Mutating a nanobody against an archaeal RNA-binding protein

The target was an RNA-binding protein from a Thermoprotei archaeon: MPKISKLWAEIEATVRIGKKGLSENIINEIKNQLKSRGVVKIKVLRNYAEATPNFDRFRFAEEIAEKTESVLLGVRGRCILLAEKKYALKLKPKSRKRRRR

The starting nanobody, numbered sequentially rather than by an antibody scheme, was: EVQLVESGGGTVQPGGSLRLSCEVSGTIVPISASGWDRQAPGKQRELVATIFRSGTIRYADSVKGRFAISRDKDKNTVYLEMNNLKPEDTAVYYCDVYIFDRGSSNASFSWGQGTQVTVSS

In silico complex, binder last:
């Protein structure tokens, strides 16, 4: 089972969000990549972030996850890592240590 | 350290009803998504129902119209009401939670040990 840190290193950003923002076309593209690959990395372009008043990358990432019915695995800089819920259930990632009994 | 305790499983006849509960403890971070998945003998674990922090709900096609997920934020508890149960619903049902931690900028996932649901005549 891959760790989230491994996904960050190995998954290329295949969706970019520019000045047009989170359009219906972008939402559908994210859903399609989630369906085919289970995971997607998104790059929020600087021109969108700088043009958006009070831009909050974490809140934006949470919004994308909800609109695409996926789970937010992580945010690094302006990159967002999302996964299908069933893909995420197979991961054993923690920012710290995993617990079991 | 998140702990999940499922309860409410049991044996019922076809057409019967059960209500599963999952009490979540050991976290001060709001839960971003929670839900139920199940695993029948010899089968892969499958999603049954998910409720997101926003209130958005998703069900597997096989349970739509028969199952209802809900939550009680004050008790940190997630419920699954299962109606019109069928033999194919027989499985171990697991509660799951997803927490996104802004401090680490990463997700954490937790599952319970499961509760058995058996539907047989």
């Amino acid at each position: 089972m891959p760790k989230i840190s491994k996904l960050w290193a190995e998954i290329e950003a295949t969706v970019r969000i520019g000045k047009k923002g989170l359009s219906e076309n972008i939402i559908n593209e994210i859903k399609n990549q989630l369906k085919s690959r289970g995971v997607v990395k998104i790059k929020v372009l600087r021109n969108y972030a700088e043009a958006t008043p009070n831009f909050d990358r974490f809140r934006f990432a949470e919004e994308i996850a909800e609109k695409t019915e996926s789970v937010l695995l992580g945010v690094r800089g302006r990159c967002i890592l999302l996964a299908e819920k069933k893909y995420a259930l197979k991961l054993k990632p923690k920012s710290r240590k995993r617990r079991r009994r | 350290e998140v702990q999940l305790v499922e309860s409410g499983g049991g044996t019922v006849q076809p057409g019967g009803s059960l209500r599963l509960s999952c009490e979540v403890s050991g976290t001060i971070v709001p839960i971003s998504a929670s839900g139920w998945d199940r695993q029948a003998p010899g089968k892969q674990r499958e999603l049954v129902a998910t409720i997101f922090r926003s209130g958005t709900i998703r069900y597997a096609d096989s349970v739509k119209g028969r199952f209802a997920i809900s939550r009680d934020k004050d008790k940190n508890t997630v419920y699954l009401e299962m109606n019109n149960l069928k033999p194919e619903d027989t499985a171990v049902y697991y509660c799951d939670v997803y927490i996104f931690d802004r401090g680490s900028s990463n997700a954490s996932f937790s599952w319970g040990q499961g509760t058995q649901v058996t539907v047989s005549s």

All structures and binding effects described here were inferred by computation, not measured.

Let's talk about D96Y, in the binder's CDR3. It was predicted to hurt binding severely. D96 had formed a salt bridge with target K85, whereas the tyrosine variant could not be placed reliably on the target. The bulky ring may not have fitted, but there were no contacts to confirm this. The starting design remained the running best.

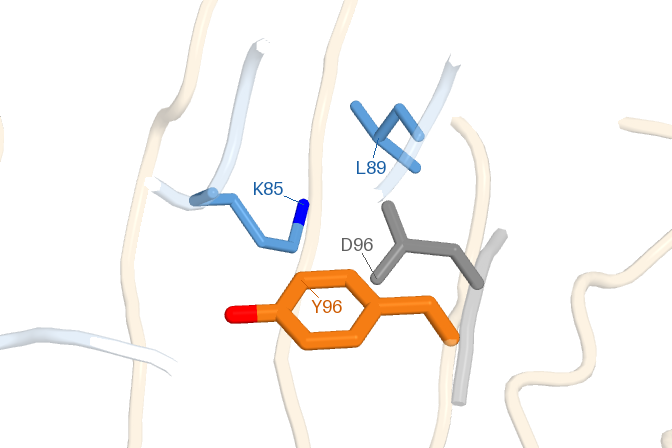
D96Y near target K85 and L89, with the old side chain gray, the new one orange and target residues blue. Throughout, dashed lines are the polar contacts of just the one model drawn; only those that persist from model to model count as bonds in the text.

The modelled outcome of S105V, in CDR3, was a complex of about the same stability. S105 had shared a backbone-to-backbone hydrogen bond with target V75, while valine rested against target F58 instead. A hydrophobic contact may have offset the lost bond. The mutation was not kept.

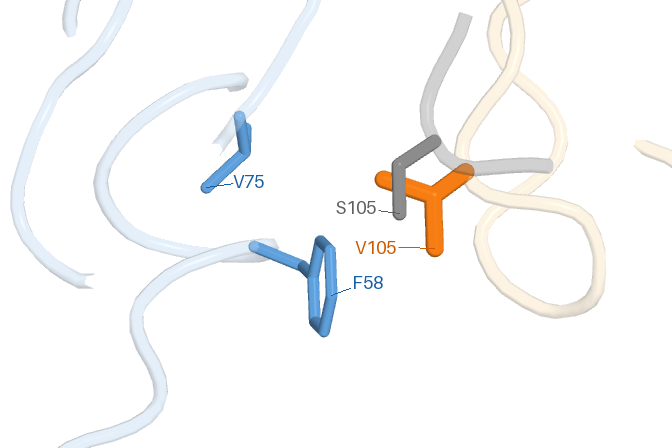
S105V with target F58 and V75.

Honestly, the mutant combining R53K in CDR2 with N106R in CDR3 looked like a wash in the prediction. R53 had only grazed target E66, and lysine likewise grazed E62 and E66. N106 had brushed target I4, W8, L73 and G74, while arginine found no stable partner. Binder T56 gained contact with target E69, but neither mutated position seemed to bear much load, and both mutations were dropped.

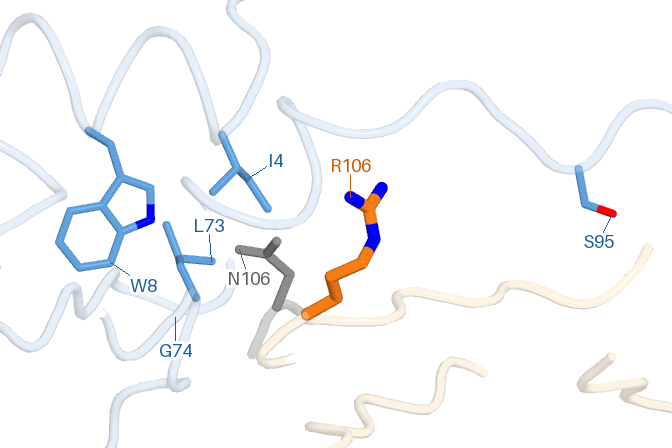
N106R with target I4, W8, L73 and G74.

A variant with F52K in CDR2 and S104N in CDR3 was built from the running best. It was the weaker predicted binder and was discarded. F52 had lain against target E69, S104 had made no lasting contact, and the variant gave no trustworthy binding arrangement. Losing the aromatic ring was a plausible cause, though the two mutations were not separated.

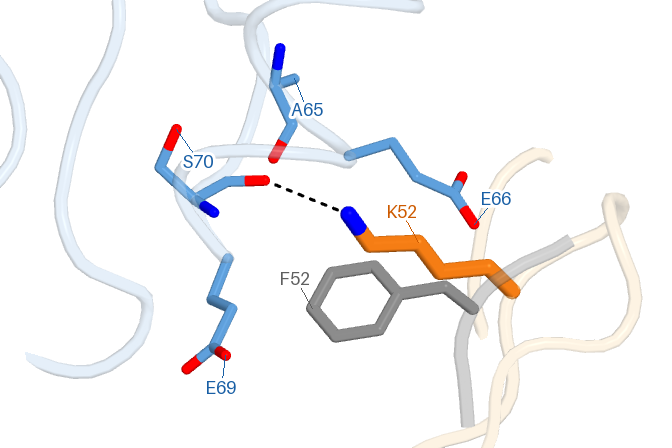
F52K with target A65, E66, E69 and S70.

D96Q, in CDR3, was computed to be binding-neutral and was not adopted. Glutamine replaced the salt bridge to target K85 with a hydrogen bond, while binder F100 added contact with target L73. Taken with D96Y, this suggested that the position could spare its charge if a modestly sized polar group still met the lysine.

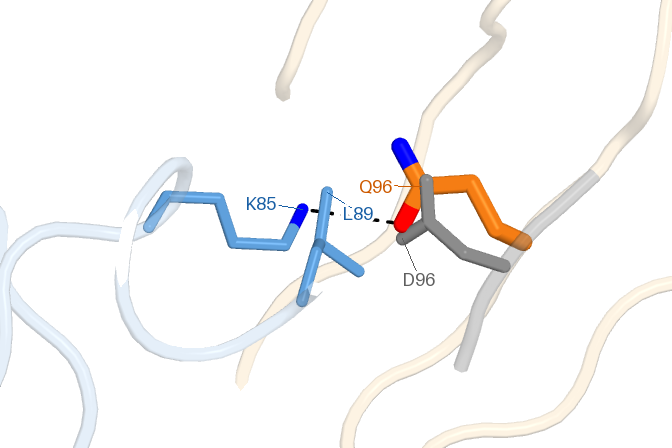
D96Q with target K85 and L89.

Let's talk about F100L with S105A, both in CDR3. Together they made little difference to predicted binding and were set aside. Leucine kept the phenylalanine's contacts with target F58, L72 and V75 but lost G74. Alanine preserved the backbone bond to target V75 and added contact with R76. The nanobody shifted, bringing its S32 to target E62 while breaking its R102 salt bridge to that residue, so gains and losses may have cancelled.

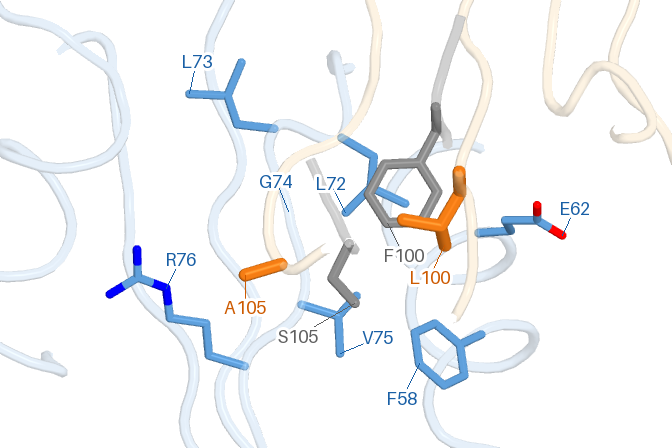
F100L and S105A with target F58, L72, G74, V75 and R76.

The predicted outcome of F100L alone was an equally stable complex, and the running best stood. Leucine held target F58 and L72 but gave up G74 and V75. The binder again shifted, gaining a salt bridge from its D37 to target K85 and losing the one from its R102 to target E62. Leucine apparently covered enough of this hydrophobic patch, perhaps helped by the rearrangement.

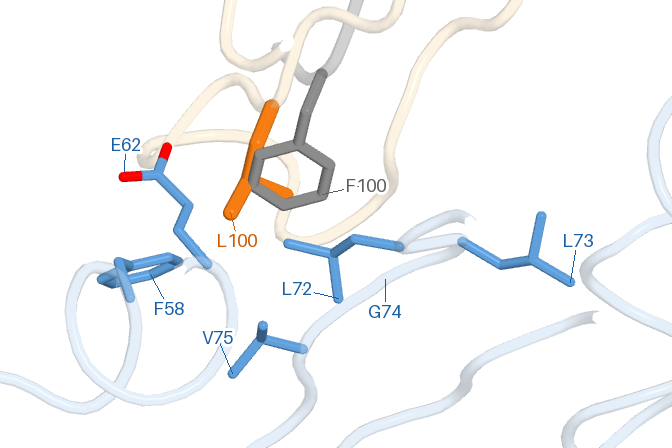
F100L with target F58, L72, G74 and V75.

Honestly, the F52W mutant, in CDR2, looked like an improvement in the model. Where phenylalanine had leaned only on target E69, tryptophan spread across E66, E69 and S70 and hydrogen-bonded to the S70 backbone. Its larger ring system and its NH donor, which phenylalanine lacks, probably suited this junction of helix and loop. F52W entered the running best.

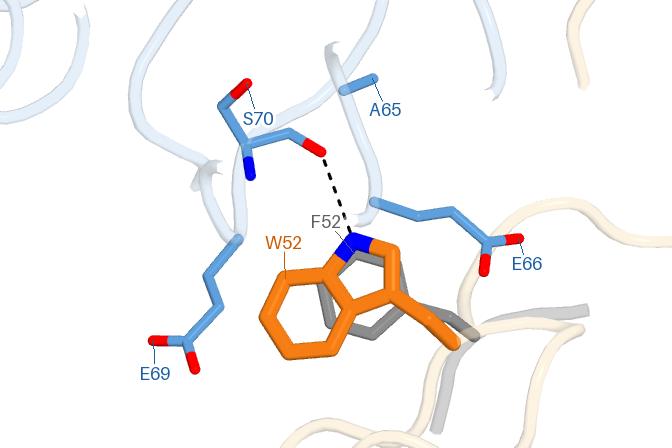
F52W with target E66, E69 and S70.

The F109D variant, in CDR3, was built from this new running best. It was predicted to bind more weakly and was rejected. F109 had covered target V71, L73 and A88. Aspartate left them for a salt bridge with target K92, and the binder moved, losing the hydrogen bond from its T50 to target K85. The charge pair apparently could not repay the lost hydrophobic packing.

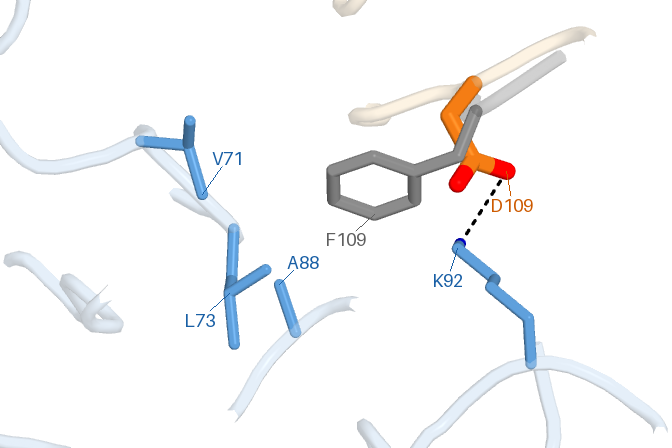
F109D with target V71, L73, A88 and K92.

R53D in CDR2 with F100V in CDR3 was a predicted loss for binding, and neither was kept. In the running best, R53 formed a salt bridge with target E62, while aspartate, sharing the glutamate's charge, made no stable contact. Valine retained target F58 and L72 but not G74. The binder shifted and also lost its R102 salt bridge to E62. Repulsion, the smaller hydrophobic side chain or both could have been responsible.

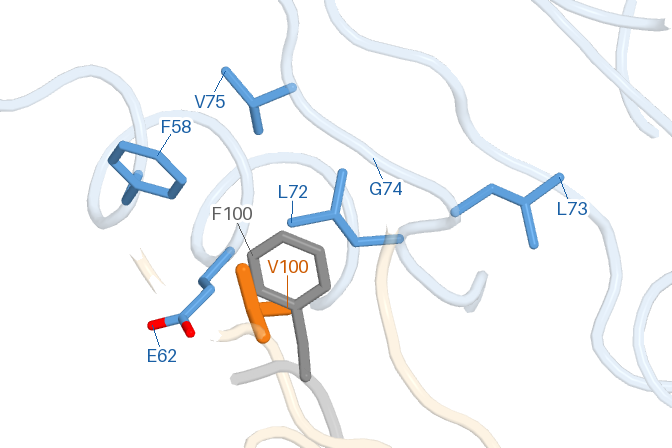
F100V with target F58, E62, L72 and G74.

Let's talk about G35L in CDR1 with S108W in CDR3. The pair was computed to hurt binding and was dropped. G35 had scarcely reached target K85, whereas leucine pressed against it. Position 108 had no consistent partner before or after. The binder moved, losing contacts from its L47 and T50 to target K86 and K85, along with the W52 hydrogen bond to target S70. Added bulk may have displaced it, though neither mutation could be blamed alone.

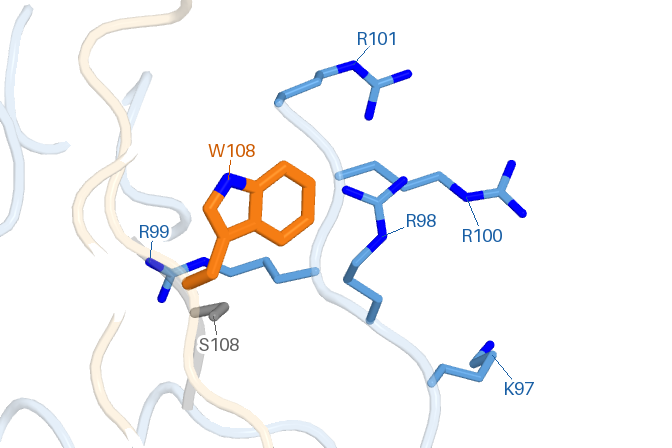
S108W with target residues K97 through R101.

The modelled outcome of F109R, in CDR3, was a less stable complex, so phenylalanine stayed. Arginine lay against target L89 and P93 instead of V71, L73 and A88. Binder S105 and A107 gained backbone hydrogen bonds to target V75 and L73, but these seemingly did not compensate for removing the ring from its hydrophobic patch.

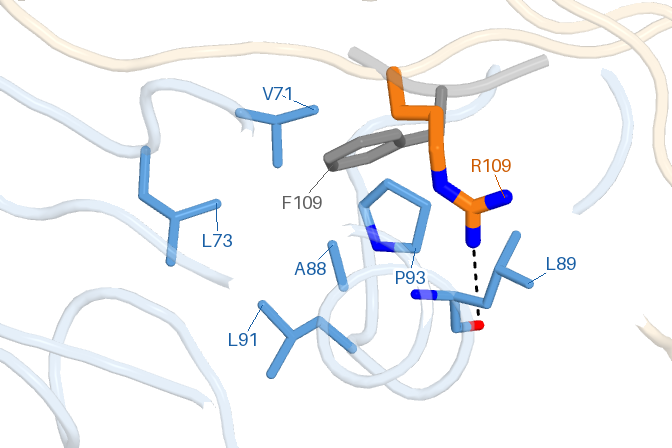
F109R with target V71, L73, A88, L89 and P93.

Honestly, the mutant pairing P30R in CDR1 with R102W in CDR3 looked like a step forward for predicted binding. P30 had lacked a lasting contact, while R30 formed a salt bridge with target E62. R102 had touched target F58 and made salt bridges to D56 and E62. Tryptophan gave up those bridges, lay along target F58, R59 and E62, and hydrogen-bonded to E62. R30 may have taken over the charge pairing while W102 added packing, but their shares were not isolated. Both joined the running best.

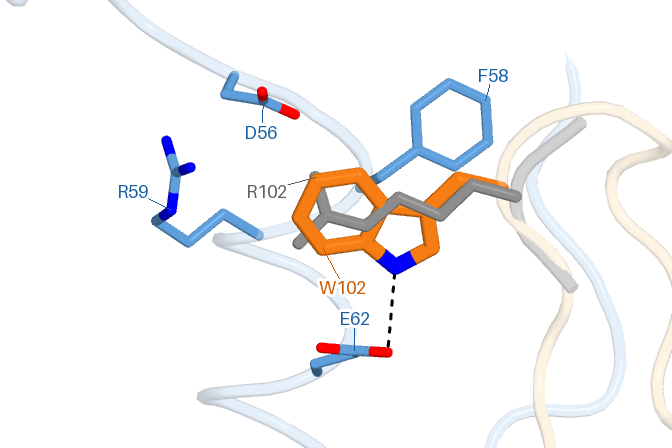
R102W with target D56, F58, R59 and E62.

The S32Q variant, in CDR1, was built from that running best. It was the stronger predicted binder and was carried forward. Serine had only skimmed target E62, whereas glutamine settled against target V71 and L72 and hydrogen-bonded to the L72 backbone. Its extra length probably let the amide reach this strand. Binder R58 and F109 also regained packing against target E69 and L73, respectively.

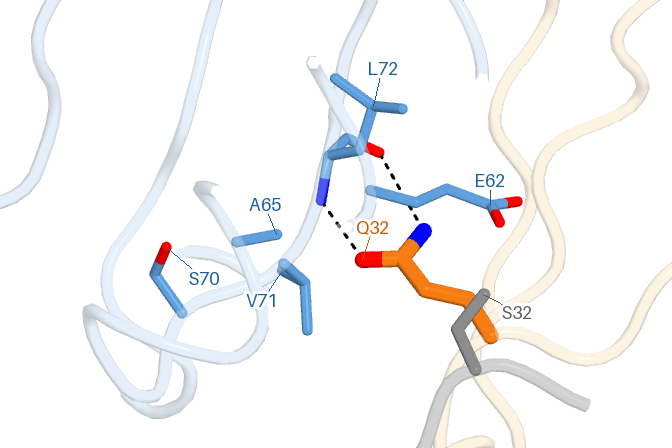
S32Q with target E62, V71 and L72.

F109E, in CDR3, was a computed loss for binding and was not kept. Phenylalanine had contacted target V71, L73, A88 and K92, while glutamate held only K92, adding a salt bridge. As with aspartate and arginine, the likely cost was the abandoned nonpolar surface, whatever the sign of the charge.

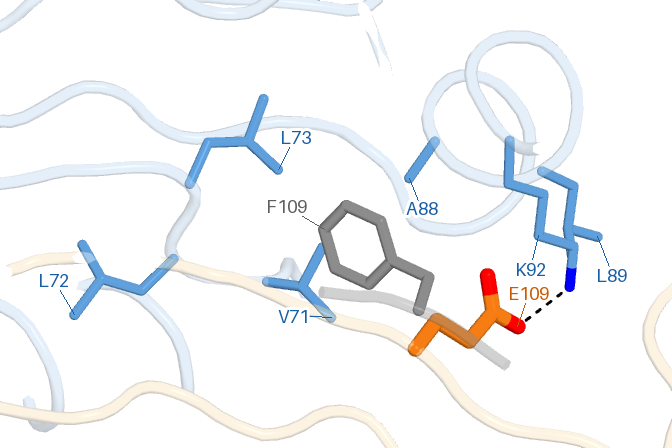
F109E with target V71, L73, A88 and K92.

Let's talk about N106E, in CDR3. It left predicted binding about the same and was not adopted. Neither asparagine nor glutamate engaged the target steadily, so the new charge probably had little to act on.

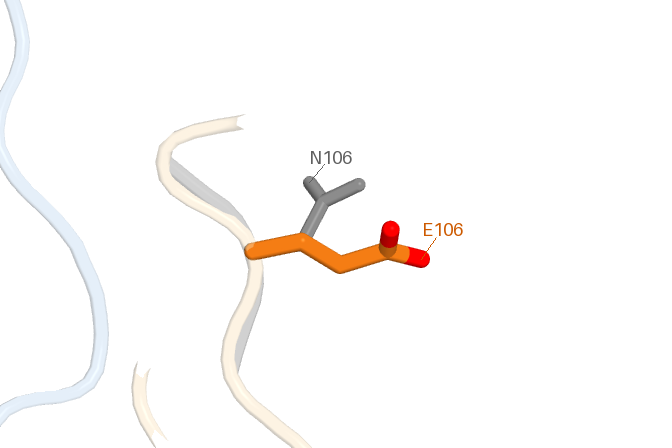
N106E, with no target residue near enough to be drawn.

The best design overall carried P30R, S32Q, F52W and R102W. It was predicted to bind far better than the start, with moderate confidence in its modelled interface.

Its sequence was: EVQLVESGGGTVQPGGSLRLSCEVSGTIVRIQASGWDRQAPGKQRELVATIWRSGTIRYADSVKGRFAISRDKDKNTVYLEMNNLKPEDTAVYYCDVYIFDWGSSNASFSWGQGTQVTVSS

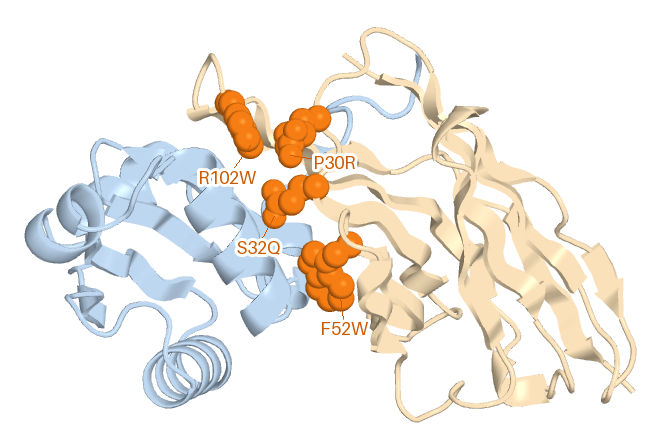
The whole final complex, with the target pale blue, the binder pale orange and side chains that differ from the start as orange spheres.

Overall, the predictions favored hydrophobic cover for the target's V71 to V75 strand and its neighbours. Binder F109 covered target V71, L73 and A88, while binder F100 spanned target F58 and L72 through V75, with leucine an acceptable substitute at 100. They also favored side chains that both packed and hydrogen-bonded: W52 at target E66, E69 and S70, and Q32 at target V71 and L72. Around target E62, they preferred an aromatic W102 together with a positive R30, while the unchanged binder S54 and R58 supplied polar partners for target E66 and E69.

Binder positions 105 and 106 tolerated the replacements tried, and 96 accepted glutamine. The predictions argued against charge at 109 and, most strongly, tyrosine at 96. With less certainty about which mutation was at fault, they also disfavored the pairs F52K with S104N, R53D with F100V, and G35L with S108W.